# Tuning an antibody Fv against PirA

The target is the bacterial protein PirA: MSNNIKHETDYSHDWTVEPNGGVTEVDSKHTPIIPEVGRSVDIENTGRGELTIQYQWGAPFMAGGWKVAKSHVVQRDETYHLQRPDNAFYHQRIVVINNGASRGFCTIYYH

The starting antibody Fv: VH: EVKLEESGGGLVQPGGSMKLSCVASGFTFSDYYINWVRQSPEKGLEWVAEILVSSKGDVTYYAESVKGRFTISSDKSKRSVYLQMNNLRAEDTGIYFCSLEIDVYDYWGQGTLVTVSS VL: QAVVTQESALTTSPGETVTLTCRSSTGAISTTRPVNWVQEKPDHLFTGLIGGGNDRVPGVPARFSGSLIGDKAALTITGAQTDDEAIYFCALRSNKRMVFGGGTKLTVL

The site on PirA combines strand residues, including D14, E44, D77 and F105, with loops that carry T46 and the arginines R48, R76 and R103. Binder residues are marked HC (heavy chain) or LC (light chain), and unmarked residues are PirA's. Numbering runs sequentially along each chain.

All structures and binding effects here are computed, not measured. Each step starts from the best design so far and is compared with it. Changes are kept only where stated.

## Step 1: HC E101W

HC E101, in CDR-H3, lies against R48 and forms a salt bridge with it. What is tryptophan here predicted to do to binding?

Result: Predicted binding weakens. The ring still touches R48 but cannot pair with its charge, and LC R33 loses its salt bridge to D77. The missing charge pairs probably explain the drop.

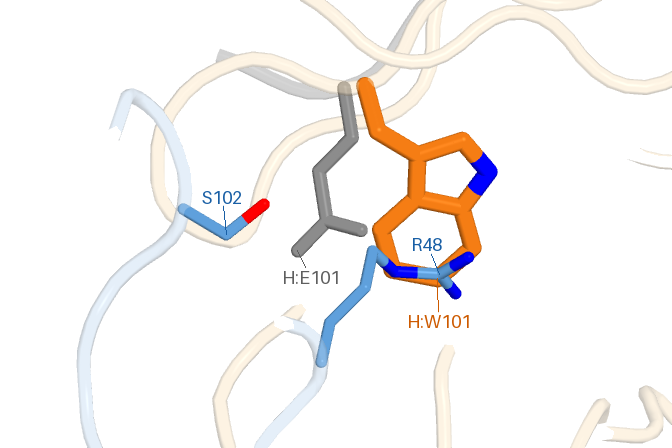
HC E101W beside R48 and S102, with the old side chain gray, the new one orange and target residues blue. Only one of the repeated predictions is pictured each time, with dashes for its possible hydrogen bonds; a bond that most other predictions lack is treated as absent in the text.

## Step 2: LC P34L

LC P34, in CDR-L1, rests on F105. Should its leucine variant be expected to gain binding?

Result: No, a large loss is predicted. No reliable bound structure emerges, perhaps because leucine is too long for the space beside F105.

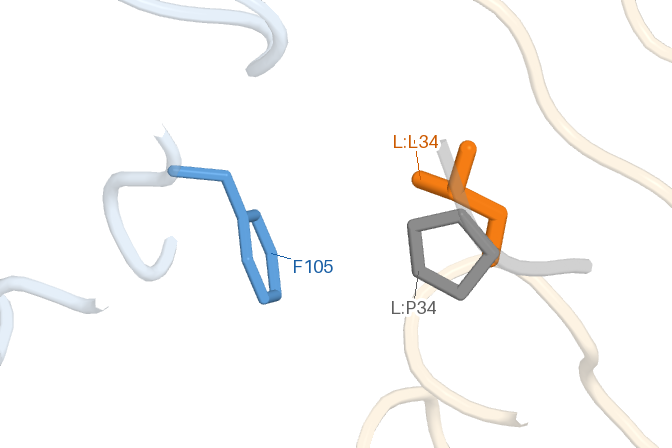
LC P34L next to F105.

## Step 3: LC P34V

Valine is a shorter replacement for the same proline against F105. Is LC P34V predicted to bind worse than the best design so far?

Result: Yes, far worse, again without a dependable pose. Hydrophobicity alone seems insufficient, and proline's ring may be needed to shape the loop.

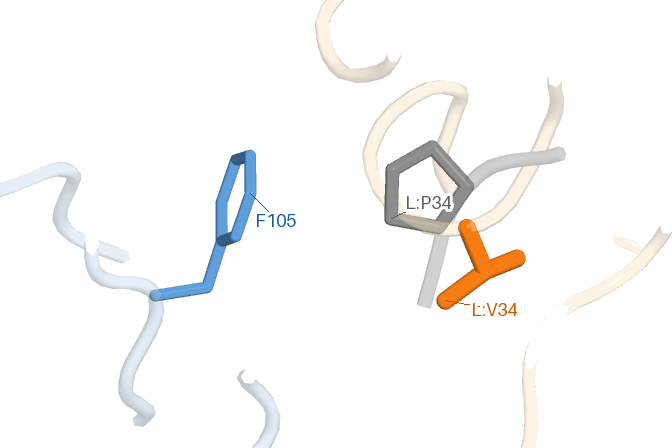
LC P34V next to F105.

## Step 4: LC T32D/D55E

LC T32, in CDR-L1, touches D14 and T46, with a backbone hydrogen bond to the latter. LC D55, in CDR-L2, pairs with R103. Would switching to LC T32D/D55E improve predicted binding?

Result: No, it is a major setback, and the binder's placement becomes uncertain. The new aspartate may repel D14, but the two changes cannot be separated.

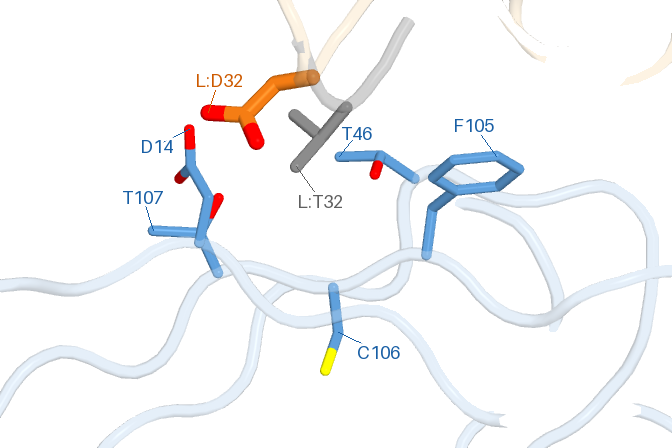
LC T32D near D14 and T46, with the variant laid onto the earlier design's pose.

## Step 5: HC I102L

HC I102, in CDR-H3, only grazes A101. How does leucine here affect modelled binding?

Result: It stays about the same, and isoleucine is retained. Leucine makes equally faint contact, so the exact branching probably matters little.

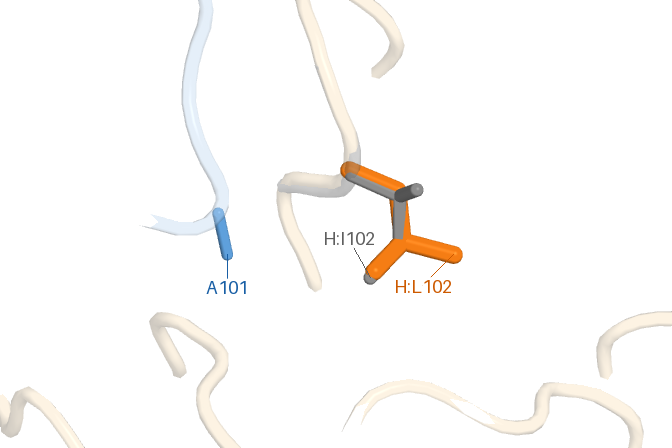
HC I102L beside A101.

## Step 6: LC T32L

Leucine replaces the threonine that sits against D14 and T46. Does LC T32L count as a predicted gain in binding?

Result: No, it is a large loss. The complex cannot be modelled with confidence, and a bulkier, nonpolar side chain plausibly fits this polar spot poorly.

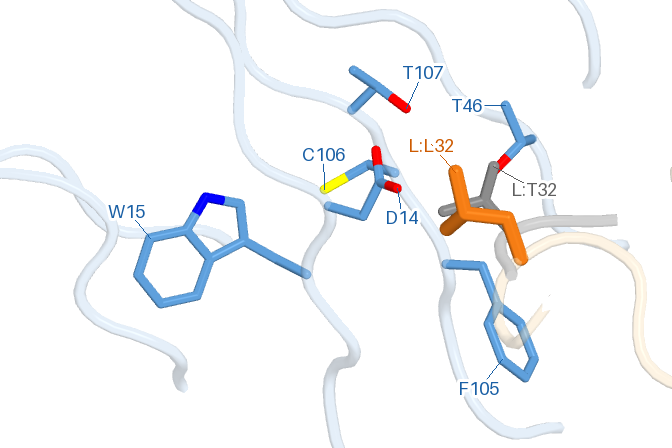
LC T32L among D14, T46 and T107.

## Step 7: HC F29L/LC K96W

HC F29, in CDR-H1, leans on N20, while LC K96, in CDR-L3, has a backbone hydrogen bond to D77. Is HC F29L/LC K96W expected to bind worse than the best design so far?

Result: No, it is predicted to bind better, and both changes are kept. HC L29 only brushes N20, and LC W96 hardly reaches R76 and D77. These lighter contacts do not explain the gain, and neither change can be credited alone.

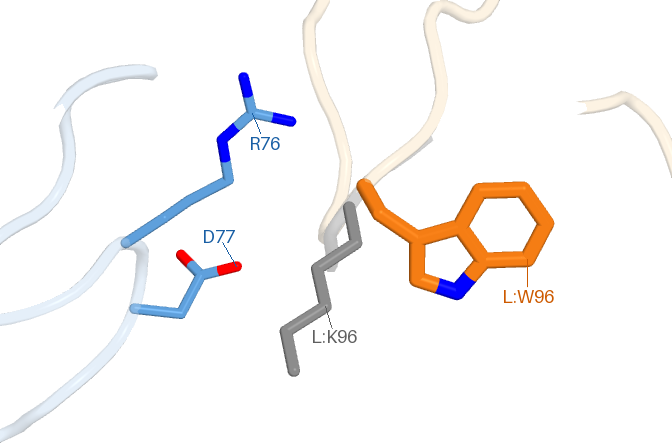
LC K96W beside R76 and D77.

## Step 8: HC L52K/LC M98N

Neither HC L52, in CDR-H2, nor LC M98, in CDR-L3, touches PirA consistently. Would adopting HC L52K/LC M98N improve computed binding?

Result: No, it falls sharply, leaving no trustworthy pose. These hydrophobic residues may support the binder's own loops.

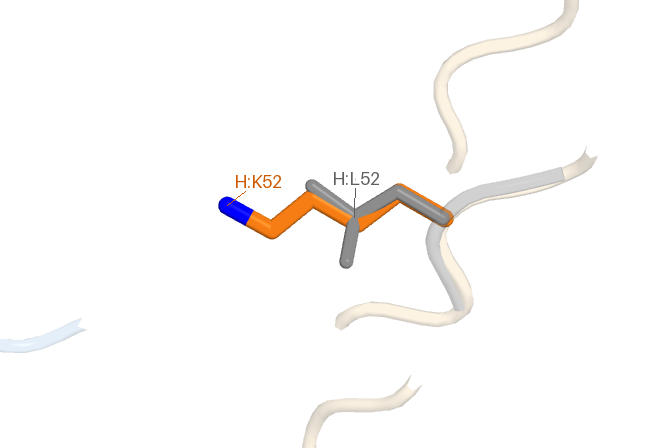
HC L52K laid onto the earlier design's pose, with no target residue close enough to draw.

## Step 9: HC L52K

HC L52, without lasting target contact, now changes alone. What consequence does lysine have for predicted binding?

Result: It weakens, though less than in step 8, suggesting that LC M98N added harm there. Lysine makes no stable contact either, so the contacts leave this loss unexplained.

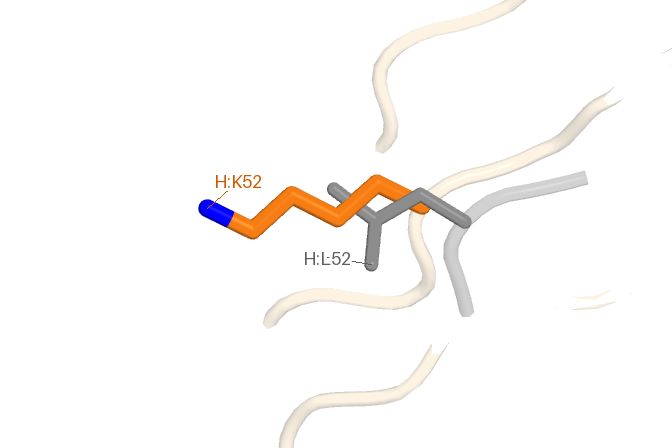
HC L52K, with no target residue near enough to show.

## Step 10: LC T32R/G53I

LC T32 currently touches D14, T46 and C106, while LC G53, in CDR-L2, has no regular partner on PirA. Should LC T32R/G53I be expected to gain binding?

Result: No, it loses predicted binding. Arginine keeps the backbone bond to T46 and adds a hydrogen bond to T107 and a salt bridge to E44. However, LC R33 loses its own bridge to E44, so the new pair may merely replace an old one. LC G53I could also contribute.

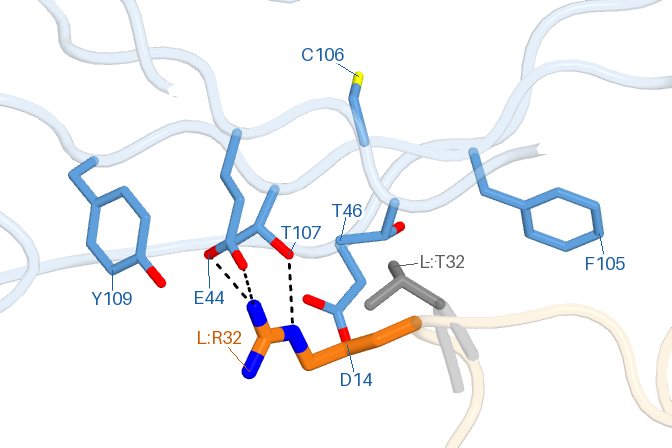
LC T32R with D14, E44, T46 and T107.

## Step 11: LC W96K/M98N

LC W96 skims R76 and D77, and LC M98 has no persistent target contact. Is LC W96K/M98N modelled as a worse binder than the best design so far?

Result: Yes, much worse. Lysine lies against D77 and asparagine hydrogen-bonds to R48, while LC R33 loses its bridge to D77. Losing methionine's support may outweigh the new bond, though this step isolates neither change.

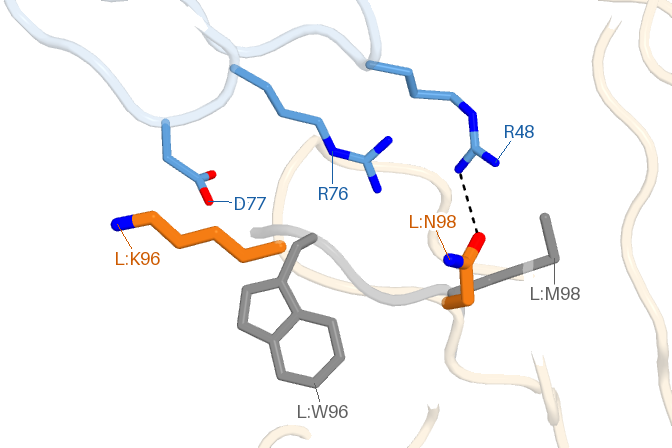
LC W96K/M98N near R48, R76 and D77, with the old binder laid onto the new pose.

## Step 12: HC E101M

HC E101 now hydrogen-bonds to S102 as well as pairing with R48. Would exchanging it for methionine improve predicted binding?

Result: No, it is a setback. Methionine touches R48 but loses both polar interactions, and new bonds from LC R93 to T46, G47 and D77 do not compensate. As with tryptophan, packing seems a poor substitute for negative charge.

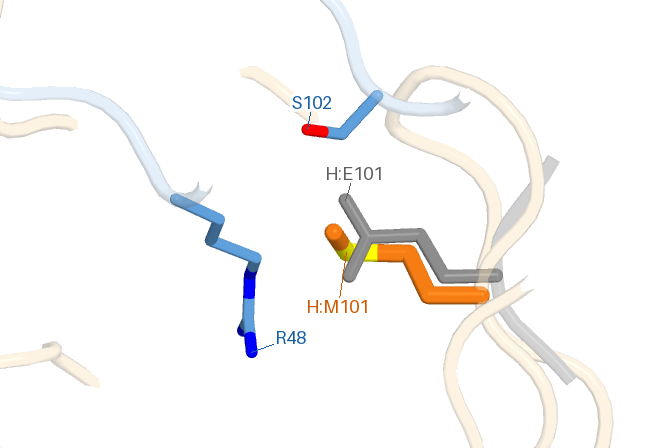
HC E101M beside R48 and S102.

## Step 13: LC T32S

Serine removes a methyl group from LC T32, which contacts D14, T46 and C106. What does this do to computed binding?

Result: It is essentially unchanged, so threonine stays. Serine keeps the backbone bond to T46 and hydrogen-bonds to D14 and T107, while LC T31 loses its bond to D14 and LC R33 its bridge to D77. A small hydroxyl side chain appears sufficient here.

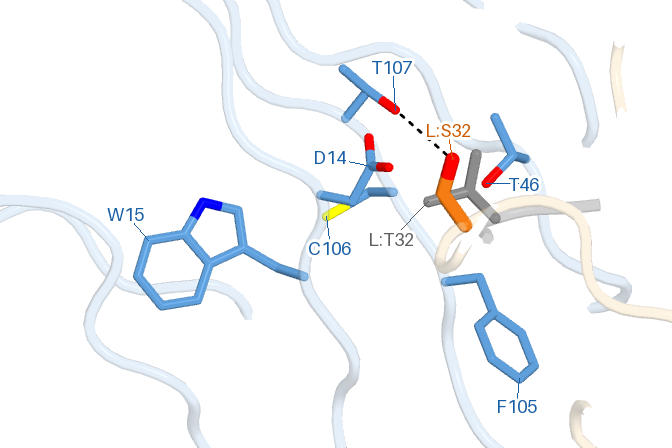
LC T32S among D14, T46 and T107.

## Step 14: LC T32R/M98N

This pair alters the threonine beside D14 and T46 and the methionine that lacks regular target contact. Is LC T32R/M98N a predicted gain-of-binding variant?

Result: No, it loses heavily and yields no credible pose. The drop exceeds that of LC T32R/G53I, again casting suspicion on LC M98N.

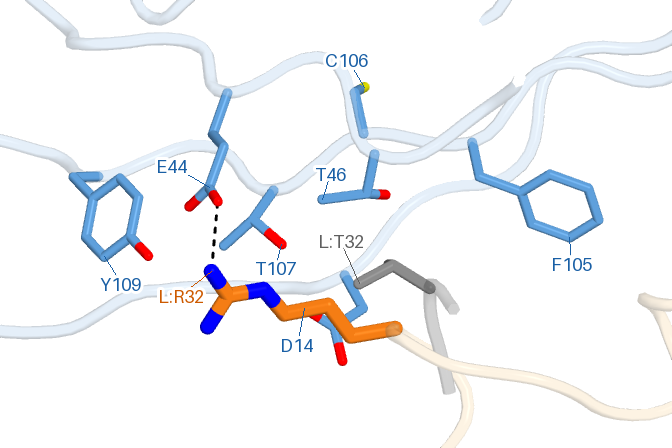
LC T32R near D14, E44 and T46.

## Step 15: LC R93L

LC R93, in CDR-L3, presses against R48, with its positive charge near both R48 and R76. Is LC R93L predicted to bind worse than the best design so far?

Result: No, better, and the change is kept. Leucine settles against G47 and R48, while LC W96 gains packing and a backbone hydrogen bond with R76. The likely benefit is removing repulsion while preserving contact.

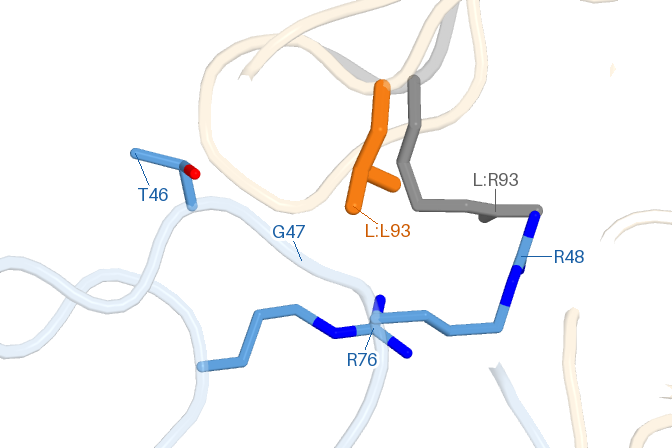
LC R93L with G47, R48 and R76.

## Step 16: LC T32R/G53I

With LC L93 in place, LC T32 touches D14 and bonds to T46, and LC G53 still lacks a steady partner. Would moving to LC T32R/G53I now improve modelled binding?

Result: No, it is a setback again. Arginine reaches E44 and T107, this time without costing LC R33 its bridge. Competition for E44 therefore cannot explain both losses, and added bulk at either position may be responsible.

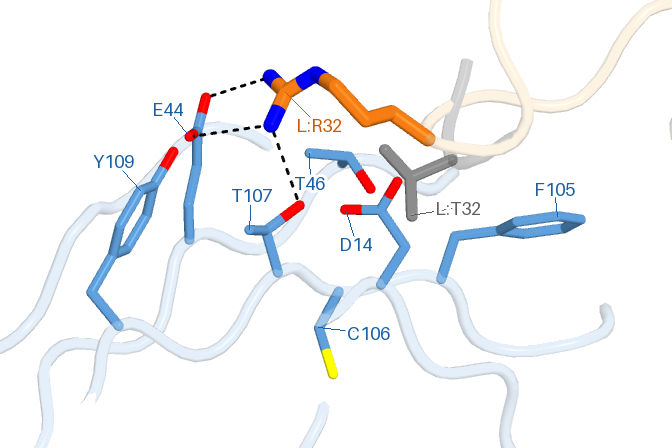
LC T32R beside D14, E44, T46 and T107.

## Step 17: LC G53I/W96K

LC W96 now rests on R76 and has backbone hydrogen bonds to R76 and D77, while LC G53 makes no lasting contact. How does LC G53I/W96K affect expected binding?

Result: It weakens. Lysine touches R76 and D77 but keeps only the bond to R76, and isoleucine finds no stable partner. Tryptophan may suit this spot better, but LC G53I could equally be the cause.

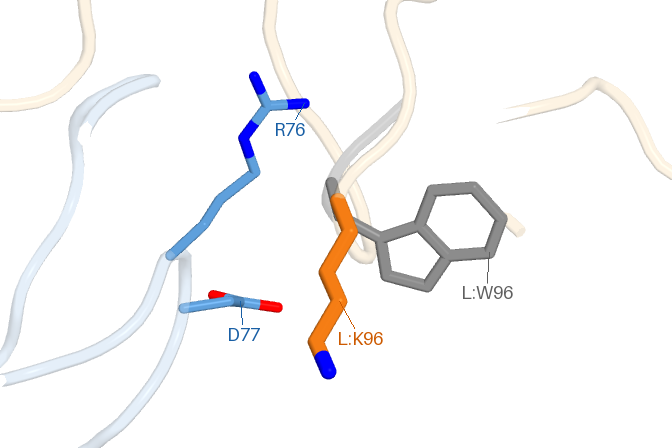
LC W96K beside R76 and D77.

## Step 18: LC L93K

LC L93 lies against G47 and R48. Should its lysine variant be expected to gain binding?

Result: No, a loss is predicted. Lysine touches R48 but brings positive charge back beside it, and LC W96 loses its bond to R76. Both arginine and lysine trail leucine here, which supports repulsion as the explanation.

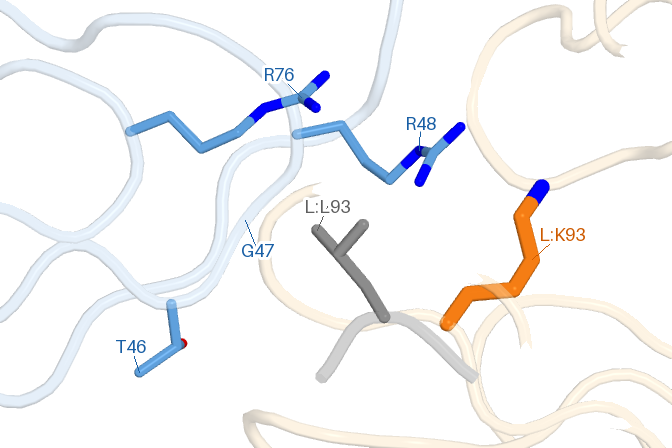
LC L93K with G47, R48 and R76.

## What PirA wants from a binder

The best design overall carries HC F29L/LC R93L/LC K96W. It is predicted to bind far better than the start, with moderate confidence in the modelled interface.

Its sequence: VH: EVKLEESGGGLVQPGGSMKLSCVASGFTLSDYYINWVRQSPEKGLEWVAEILVSSKGDVTYYAESVKGRFTISSDKSKRSVYLQMNNLRAEDTGIYFCSLEIDVYDYWGQGTLVTVSS VL: QAVVTQESALTTSPGETVTLTCRSSTGAISTTRPVNWVQEKPDHLFTGLIGGGNDRVPGVPARFSGSLIGDKAALTITGAQTDDEAIYFCALLSNWRMVFGGGTKLTVL

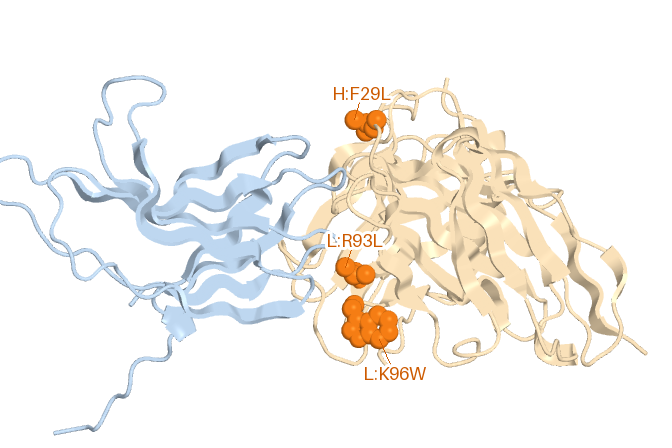
The final complex, with PirA pale blue, the binder pale orange and side chains that differ from the start as orange spheres.

The predictions favor meeting PirA's arginines with acids: HC E50 for R48 and R76, HC E101 for R48, and HC D103 and LC D55 for R103. HC Y33, HC Y61 and HC V104 pack around them, while LC R33 pairs with the acidic E44.

They also favor uncharged leucine at LC 93 beside R48, proline at LC 34 against F105, and threonine or serine at LC 32 beside D14. Leucine at HC 29 and tryptophan at LC 96 are supported as a pair, and HC 102 accepts either isoleucine or leucine.

The predictions argue against positive charge at LC 93, hydrophobic replacements for HC E101, bulk at LC 32 and lysine at HC 52. LC M98N and LC G53I also look unfavorable, although both appear only alongside other changes.